Biochemist: The target is a zinc-ribbon domain-containing protein: MSYRPIISNVEEASNNEKDGLYEFIFYLADGTECRTFYNRYPEWKMTNITRLQKTPCPVCRKDFICRCMESFRDNLQQQVIDNEWLEKAIVK

The starting design is an 87-residue minibinder: QKIIKKIIKYYKKKIKKILKNKTIDIKKVIKLYIKILKTVEGDKRLTRKVIHAFEYFVEKKDYENKIQILRQFLYQFEDIIEYYLQA

Here is the predicted structure of the unmutated complex.
């Protein structure tokens, strides 16, 4: 289990600003794409993450939905904080 | 062949419409799952993708984020549809 995801870009995919519900597409350096789900209030919290089925999972190699990216939620969230990915995505 | 693609394009439009709503009726989502499963039943790979998407949805028990789970489930169907239309 030595997989280490690296975020290369984040795009805002959807928002319900009044309810504080946001969705983003995370582009990882290895070509993996994930949709992430966030609650904004009281603070940004990632509630869900799934891999898009465009490419096989980099961990289990399946081409259908799997839960592997859920194991990296905290790692990805730390990268989001360190690089201000959500703030950058919302401005664009 | 052409008829199946037309039915699949209809499901894509229907999913997009459902995703625009602030609330999602779980009964509509289950109904949609059954219809999609029946439509793709002749394609082993697509059937597997659809079944796994539903199994993932059933395994999620997070009632605090019910709307996000339902949206996640619908996005999985959208991904599967895109695979079919590209073939």
């Amino acid at each position: 289990m030595s997989y280490r995801p690296i975020i290369s870009n984040v795009e805002e995919a959807s928002n319900n600003e009044k309810d504080g519900l946001y969705e983003f597409i995370f582009y990882l350096a290895d070509g993996t794409e994930c949709r992430t789900f966030y609650n904004r209030y009281p603070e940004w919290k990632m509630t869900n993450i799934t891999r898009l089925q465009k490419t096989p999972c980099p961990v289990c190699r399946k081409d259908f939905i799997c839960r592997c990216m859920e194991s990296f939620r905290d790692n990805l969230q730390q990268q989001v904080i360190d690089n201000e990915w959500l703030e950058k995505a919302i401005v664009k | 062949q052409k008829i199946i693609k037309k039915i699949i394009k209809y499901y894509k439009k229907k999913i997009k419409k459902i995703l625009k709503n602030k609330t999602i009726d779980i009964k509509k989502v289950i109904k949609l799952y059954i219809k999609i499963l029946k439509t793709v039943e002749g394609d082993k790979r697509l059937t597997r993708k659809v079944i796994h998407a539903f199994e993932y949805f059933v395994e999620k028990k997070d009632y605090e984020n019910k709307i996000q789970i339902l949206r996640q489930f619908l996005y999985q169907f959208e991904d599967i549809i895109e695979y079919y239309l590209q073939a």

How does it sit?

Structural biologist: Its third helix lies against the target's Asp63, Phe64, Ile65, Arg67 and Glu70. Its fourth crosses the target strands bearing Glu23, Arg35, Phe37 and Thr50, and reaches Gln53 in a loop. All structures and outcomes here are computed predictions, with nothing measured in a lab. Each variant is compared with the reference, the best design so far.

Biochemist: Is the A53L, I69F, R71Q, Q76S variant worse at binding than the start?

Structural biologist: Yes, it is predicted to be far worse. Binder Arg71 originally pairs with target Glu23 and hydrogen-bonds to Ser14, while binder Gln76 bonds to target Gln53. Glutamine lacks arginine's charge and serine has little reach, which may matter, but the variant cannot be placed reliably.

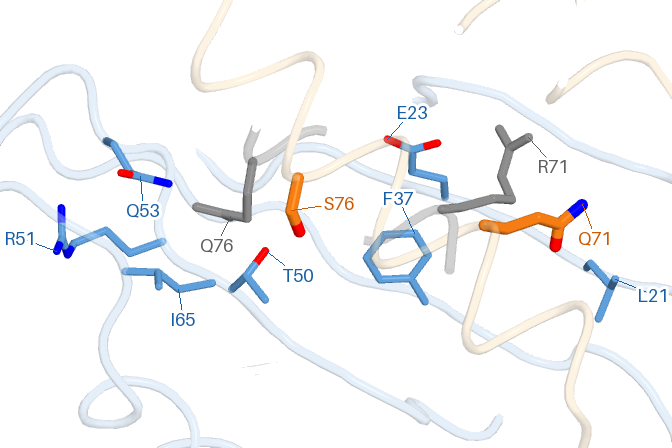
Q76S and R71Q, old side chains gray and new orange, with target Glu23, Phe37, Gln53 and Ile65 in blue. Only one of the repeated predictions is pictured each time, with dashes for its possible hydrogen bonds; only those that persist from model to model count as bonds in the text.

Biochemist: Do I69E and Y75W strengthen binding?

Structural biologist: No, predicted binding stays about the same, so neither is kept. Like the tyrosine, binder Trp75 bonds to target Glu23 and rests against Arg35, though it leaves Phe37. Binder position 69 goes from grazing target Asn48 to having no lasting contact.

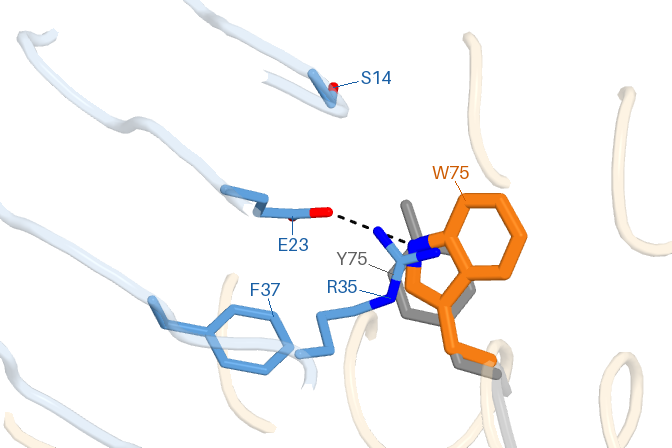
Y75W beside target Glu23, Arg35 and Phe37.

Biochemist: For N65S with Q76D, which way does binding move, if at all?

Structural biologist: Sharply downward in the prediction. In the reference, binder Asn65 touches target Thr47, and binder Gln76 meets target Gln53 and Ile65. A shorter, charged aspartate may suit that partly nonpolar spot poorly, but there is no trustworthy arrangement to inspect.

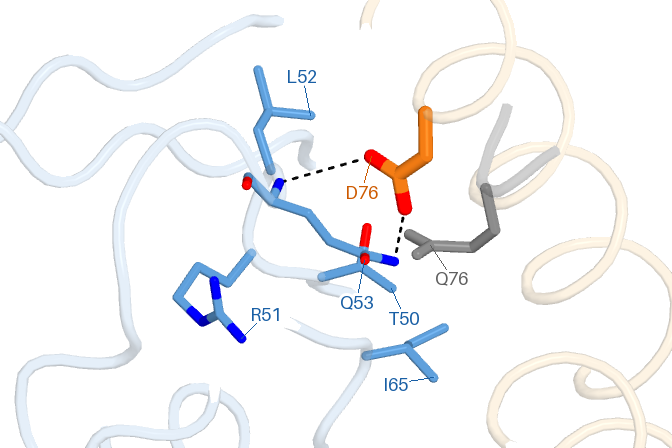
Q76D near target Thr50, Gln53 and Ile65.

Biochemist: In which direction do K60E and Y83F push binding?

Structural biologist: Far downward, as modelled. Binder Lys60 normally forms a salt bridge with target Glu70 and bonds to Asn48, whereas binder Tyr83 has no stable partner. The charge reversal could repel Glu70, although the new contacts are uncertain.

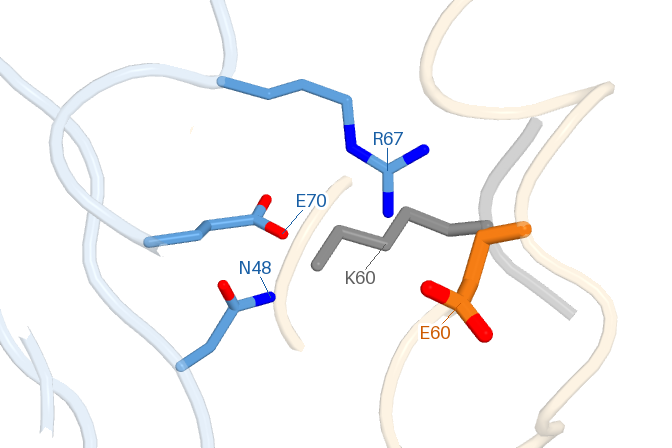
K60E with target Asn48, Arg67 and Glu70.

Biochemist: Do H52L and Y75K leave binding intact?

Structural biologist: No, they impair predicted binding. Binder Leu52 lies against target Phe64, as the histidine does. Binder Lys75 gains a salt bridge to target Glu23 but brings positive charge near Arg35, possibly offsetting it. Binder Lys49 also loses its hydrogen bonds to target Gln53 and Asp63.

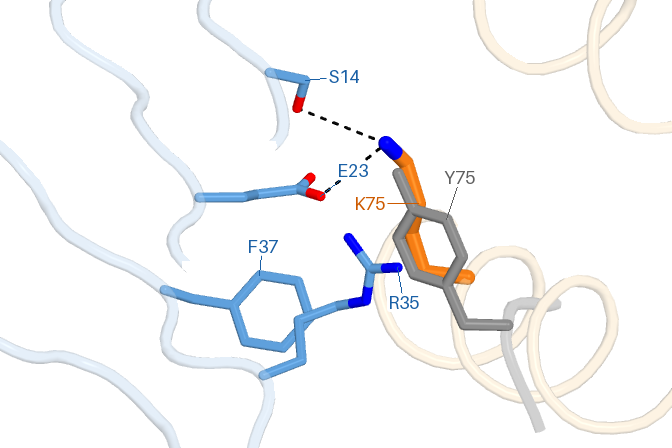
Y75K among target Glu23, Arg35 and Phe37.

Biochemist: Would I4V with Y75H make a stronger or weaker candidate?

Structural biologist: Stronger, by prediction, and it becomes the reference. Binder His75 gives up the tyrosine's contact with target Phe37 but hydrogen-bonds to both Glu23 and Arg35. Neutral histidine can donate and accept at once, which may suit that oppositely charged pair. Binder position 4 has no lasting contact either way, so His75 is the likelier, though unproven, cause.

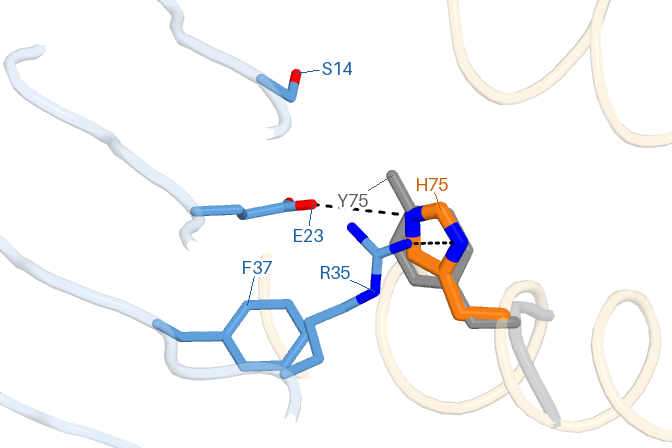
Y75H among target Glu23, Arg35 and Phe37.

Biochemist: Is the H52M, A53V, E59Y, Q68F variant worse than this new reference?

Structural biologist: Yes, its computed binding is much worse. Binder Tyr59 loses the glutamate's salt bridge to target Arg67. Binder Phe68 touches target Leu21 but cannot make the glutamine's hydrogen bonds to Thr47 and the Tyr38 backbone. Packing by binder Met52 and Val53, against target Phe64 and Ile65 respectively, apparently cannot compensate.

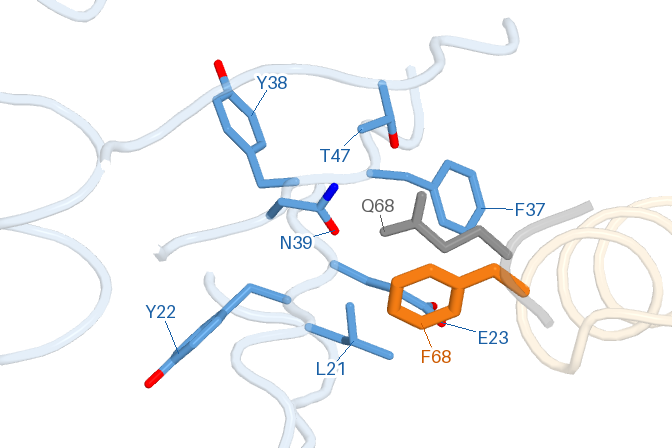
Q68F near target Leu21, Phe37, Tyr38 and Thr47.

Biochemist: Do I67Y and R71K strengthen binding?

Structural biologist: No, expected binding gets far weaker, with no dependable placement. At binder position 71, lysine keeps the charge but lacks arginine's broad tip, which may be needed to span target Ser14 and Glu23. Binder Ile67 only brushes target Leu21, yet a bulky tyrosine there could also interfere.

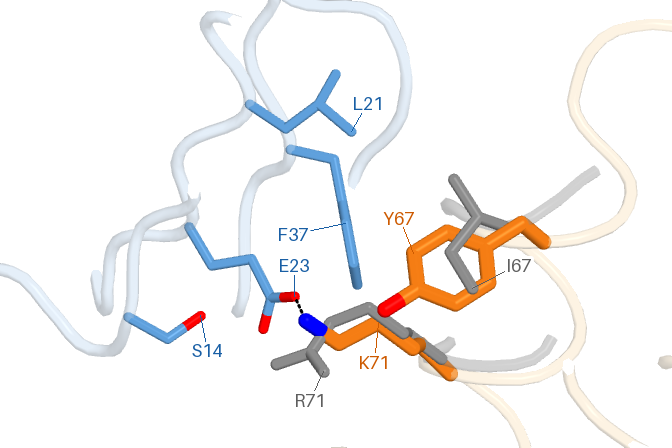
R71K and I67Y with target Ser14, Leu21 and Glu23.

Biochemist: What direction does binding take with I69L and R71E?

Structural biologist: Steeply downward, the prediction says. Binder Glu71 faces target Glu23 with a like charge where arginine makes a salt bridge, so repulsion is plausible. Binder His75 also loses its bond to target Arg35, and binder Leu69 finds no regular partner.

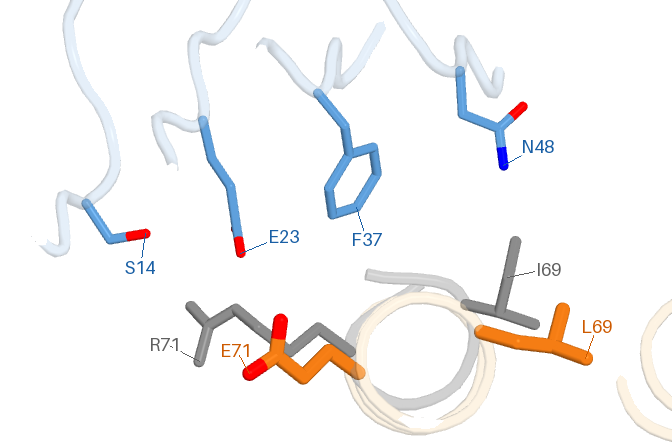
R71E and I69L with target Ser14, Glu23 and Asn48.

Biochemist: Which way do R48D and H75E push binding?

Structural biologist: Strongly downward in the model, leaving the binder's position unresolved. The changes replace binder Arg48, which leans on target Phe64, and binder His75, which links target Glu23 and Arg35. Glutamate might attract Arg35 but repel Glu23, mirroring lysine's difficulty there.

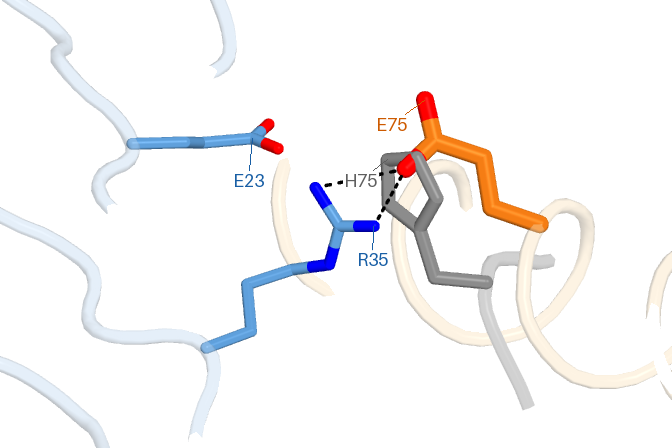
H75E beside target Glu23 and Arg35.

Biochemist: Does binding stay intact with Y56W and H75V?

Structural biologist: No, it is predicted to suffer badly. Binder Tyr56 bonds to target Glu70 and nestles against Thr50, Ile65 and Arg67; tryptophan retains only Ile65. Binder Val75 still touches target Arg35, but its side chain cannot hydrogen-bond. Either loss could contribute.

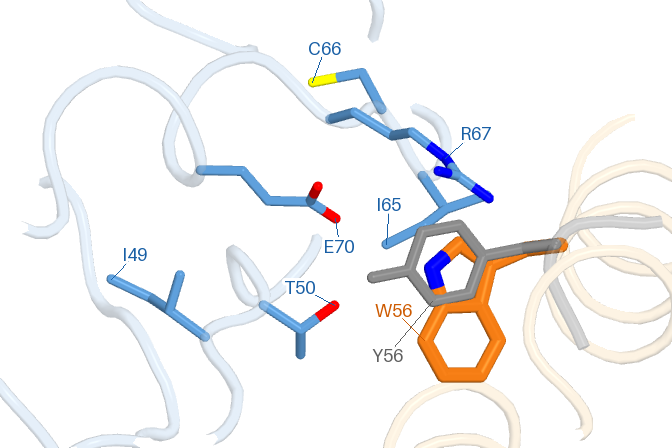
Y56W among target Thr50, Ile65, Arg67 and Glu70.

Biochemist: Would K22H with A53M be a stronger or weaker candidate?

Structural biologist: Much weaker, as computed. Binder position 22, in a loop, goes from a glancing contact to a hydrogen bond with target Asn16. Binder Met53, like the alanine, hardly reaches target Ile65. These contacts don't explain the drop.

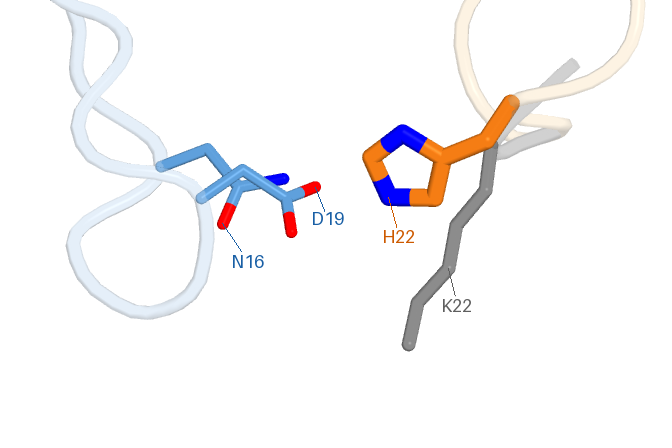
K22H near target Asn16 and Asp19, with the old binder overlaid on the new pose.

Biochemist: Is the E64M, Q72M variant worse at binding than the reference?

Structural biologist: No, it is predicted to be better, and both changes carry forward. In the binder's loop, Glu64 has no settled contact, whereas Met64 reaches target Phe37 and Asn48. Binder Met72 keeps the glutamine's packing against target Phe37 and Thr50. Flexible, nonpolar methionines may cover the aromatic ring better, though their contributions cannot be separated.

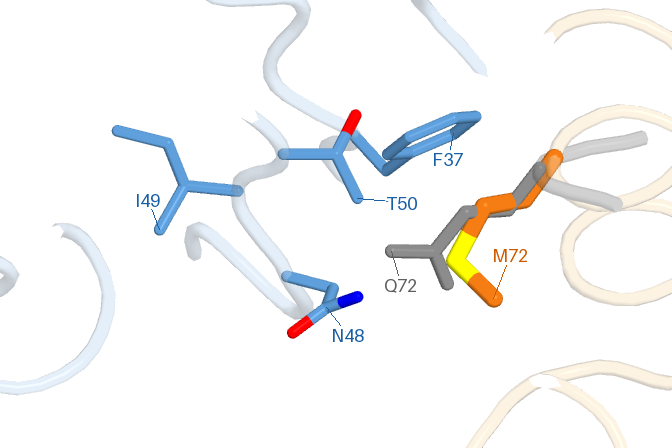
Q72M beside target Phe37, Asn48 and Thr50.

Biochemist: Do K49R, H52L, I80T and Y83N strengthen binding?

Structural biologist: Yes, modelled binding strengthens, making this the reference. Binder Arg49 trades lysine's hydrogen bonds for a salt bridge with target Asp63 and packing against Phe64, which binder Leu52 still touches. Binder positions 80 and 83, previously marginal, now engage the target loop: Thr80 bonds to Gln53, and Asn83 to the backbones of Gln53 and Asp63. Together these gains seem to outweigh the contacts lost by binder Arg45 and Arg48.

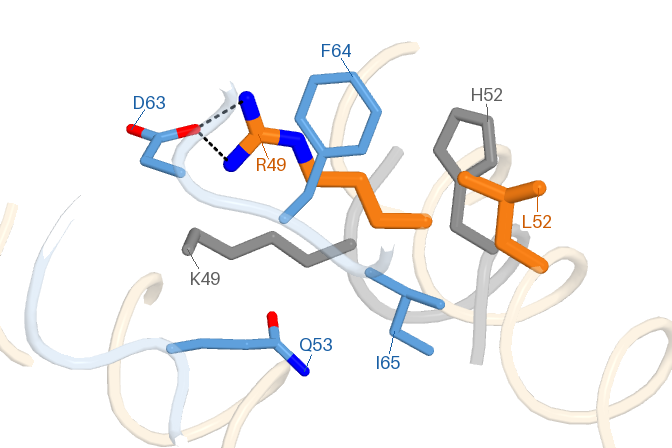
K49R and H52L with target Gln53, Asp63 and Phe64.

Biochemist: For R49K, L52Y, E59K and D79Q, what is the direction of any shift?

Structural biologist: Downward: predicted binding deteriorates greatly. Binder Lys49 loses the salt bridge to target Asp63, and binder Lys59 the one to target Arg67, plausibly the main costs. Binder Tyr52 shifts from target Phe64 to Ile65, while binder Gln79 preserves the backbone bond to target Gln53.

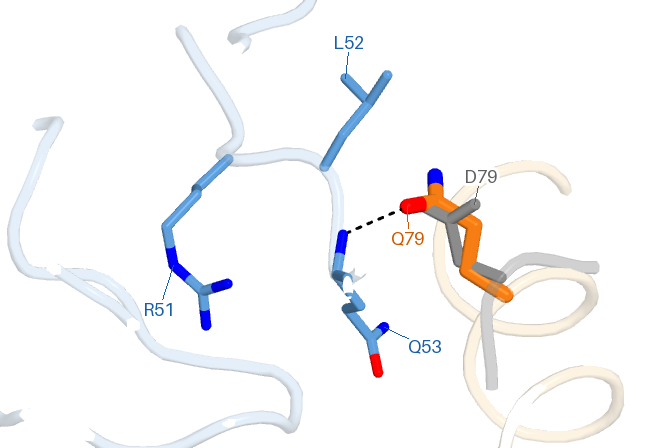
D79Q beside target Arg51, Leu52 and Gln53.

Biochemist: Where do R49K and N65H push binding?

Structural biologist: Downward, according to the prediction. Binder Lys49 again touches target Phe64 without bridging to Asp63. Binder His65 keeps the asparagine's contact with target Leu21, but binder Ile67 loses its own, and binder Gln68 releases target Asn39. Arginine looks preferable at 49, though either change may be responsible.

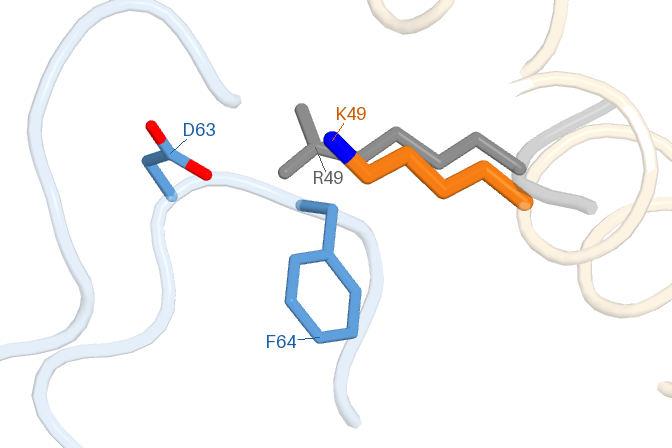
R49K beside target Asp63 and Phe64.

Biochemist: Do R49Y, Y56W, K60T and Q76Y leave binding intact?

Structural biologist: No, expected binding is severely impaired, and no convincing complex emerges. In the reference, binder Tyr56 and Lys60 both engage target Asn48 and Glu70. Tryptophan lacks the hydroxyl and threonine the charge and length, so that network may fail. Replacing binder Arg49 and Gln76 could add to the damage.

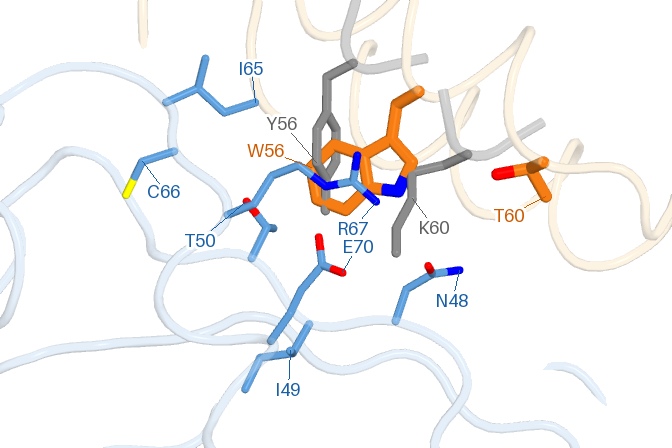
Y56W and K60T with target Asn48, Arg67 and Glu70.

Biochemist: Would K22D, R49K, L52F and R71G give a stronger or weaker candidate?

Structural biologist: Far weaker, by prediction. Glycine removes the binder side chain that holds target Ser14 and Glu23, and tends to destabilize helices. Binder positions 49 and 52 also alter what faces target Phe64. With the geometry uncertain, the blame cannot be divided.

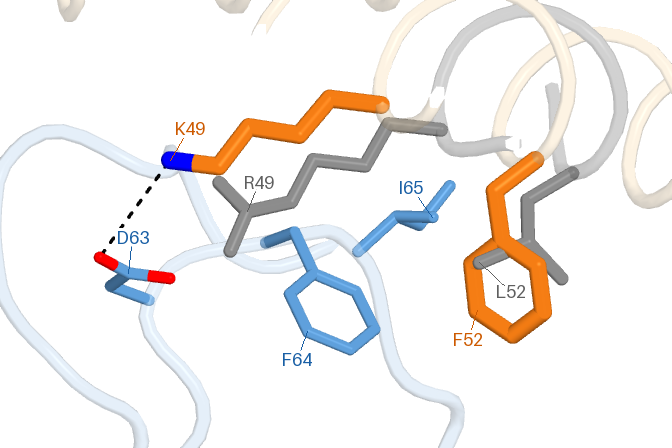
R49K and L52F near target Asp63, Phe64 and Ile65.

Biochemist: Is the R71M, M72I variant worse than the reference?

Structural biologist: Yes, computed binding is far worse, with no reliable fit. Methionine at binder position 71 cannot form a salt bridge with target Glu23. At binder position 72, branched isoleucine may fit target Phe37 and Thr50 less readily than the longer glutamine or methionine.

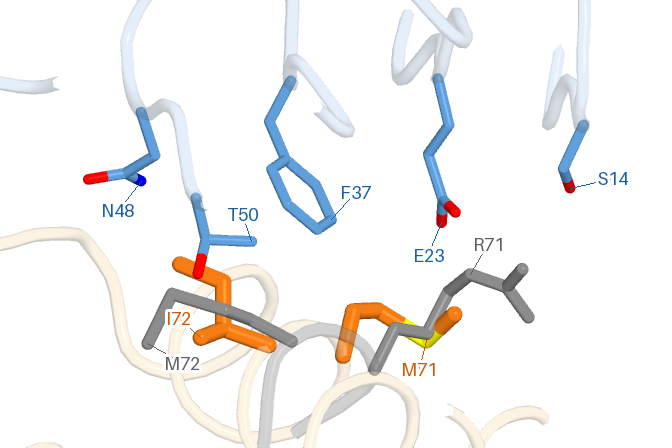
M72I and R71M with target Ser14, Glu23, Phe37 and Thr50.

Biochemist: Which design comes out best overall?

Structural biologist: The one carrying I4V, K49R, H52L, E64M, Q72M, Y75H, I80T and Y83N. It is predicted to bind far better than the start, with a confidently modelled interface.

Its sequence is: QKIVKKIIKYYKKKIKKILKNKTIDIKKVIKLYIKILKTVEGDKRLTRRVILAFEYFVEKKDYMNKIQILRMFLHQFEDTIENYLQA

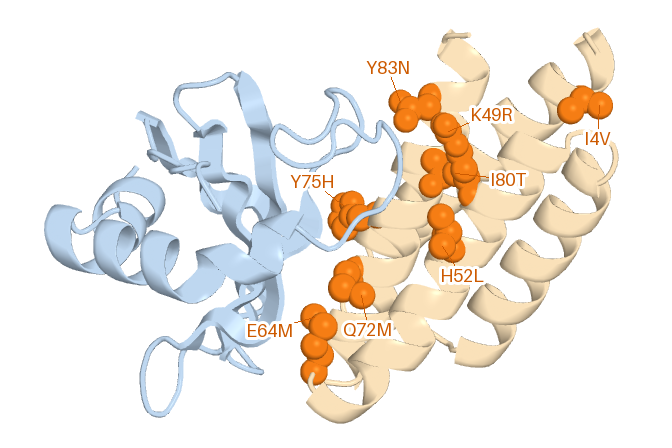
The whole final complex, target pale blue and binder pale orange, with side chains that differ from the start as orange spheres.

Biochemist: So what does this target want from a binder?

Structural biologist: Since the changes come in groups, individual preferences are inferences. Along the fourth helix, the predictions favor arginine at 71 for target Ser14 and Glu23; every variant replacing it fares far worse, even with lysine. At 75 they favor an uncharged, hydrogen-bonding ring, especially histidine, between target Glu23 and Arg35. Methionines at 64 and 72 suit target Phe37, glutamine at 68 bonds to the neighboring strands, and polar side chains at 76, 79, 80 and 83 gather around target Gln53.

On the third helix, they favor Arg49 for target Asp63, a packing residue such as Leu52 for target Phe64, Glu59 for target Arg67, and Tyr56 with Lys60 for target Asn48 and Glu70. They argue against reversing those charges, putting either charge at 75, or swapping the hydrogen-bonding side chains at 56 and 68 for bulkier rings.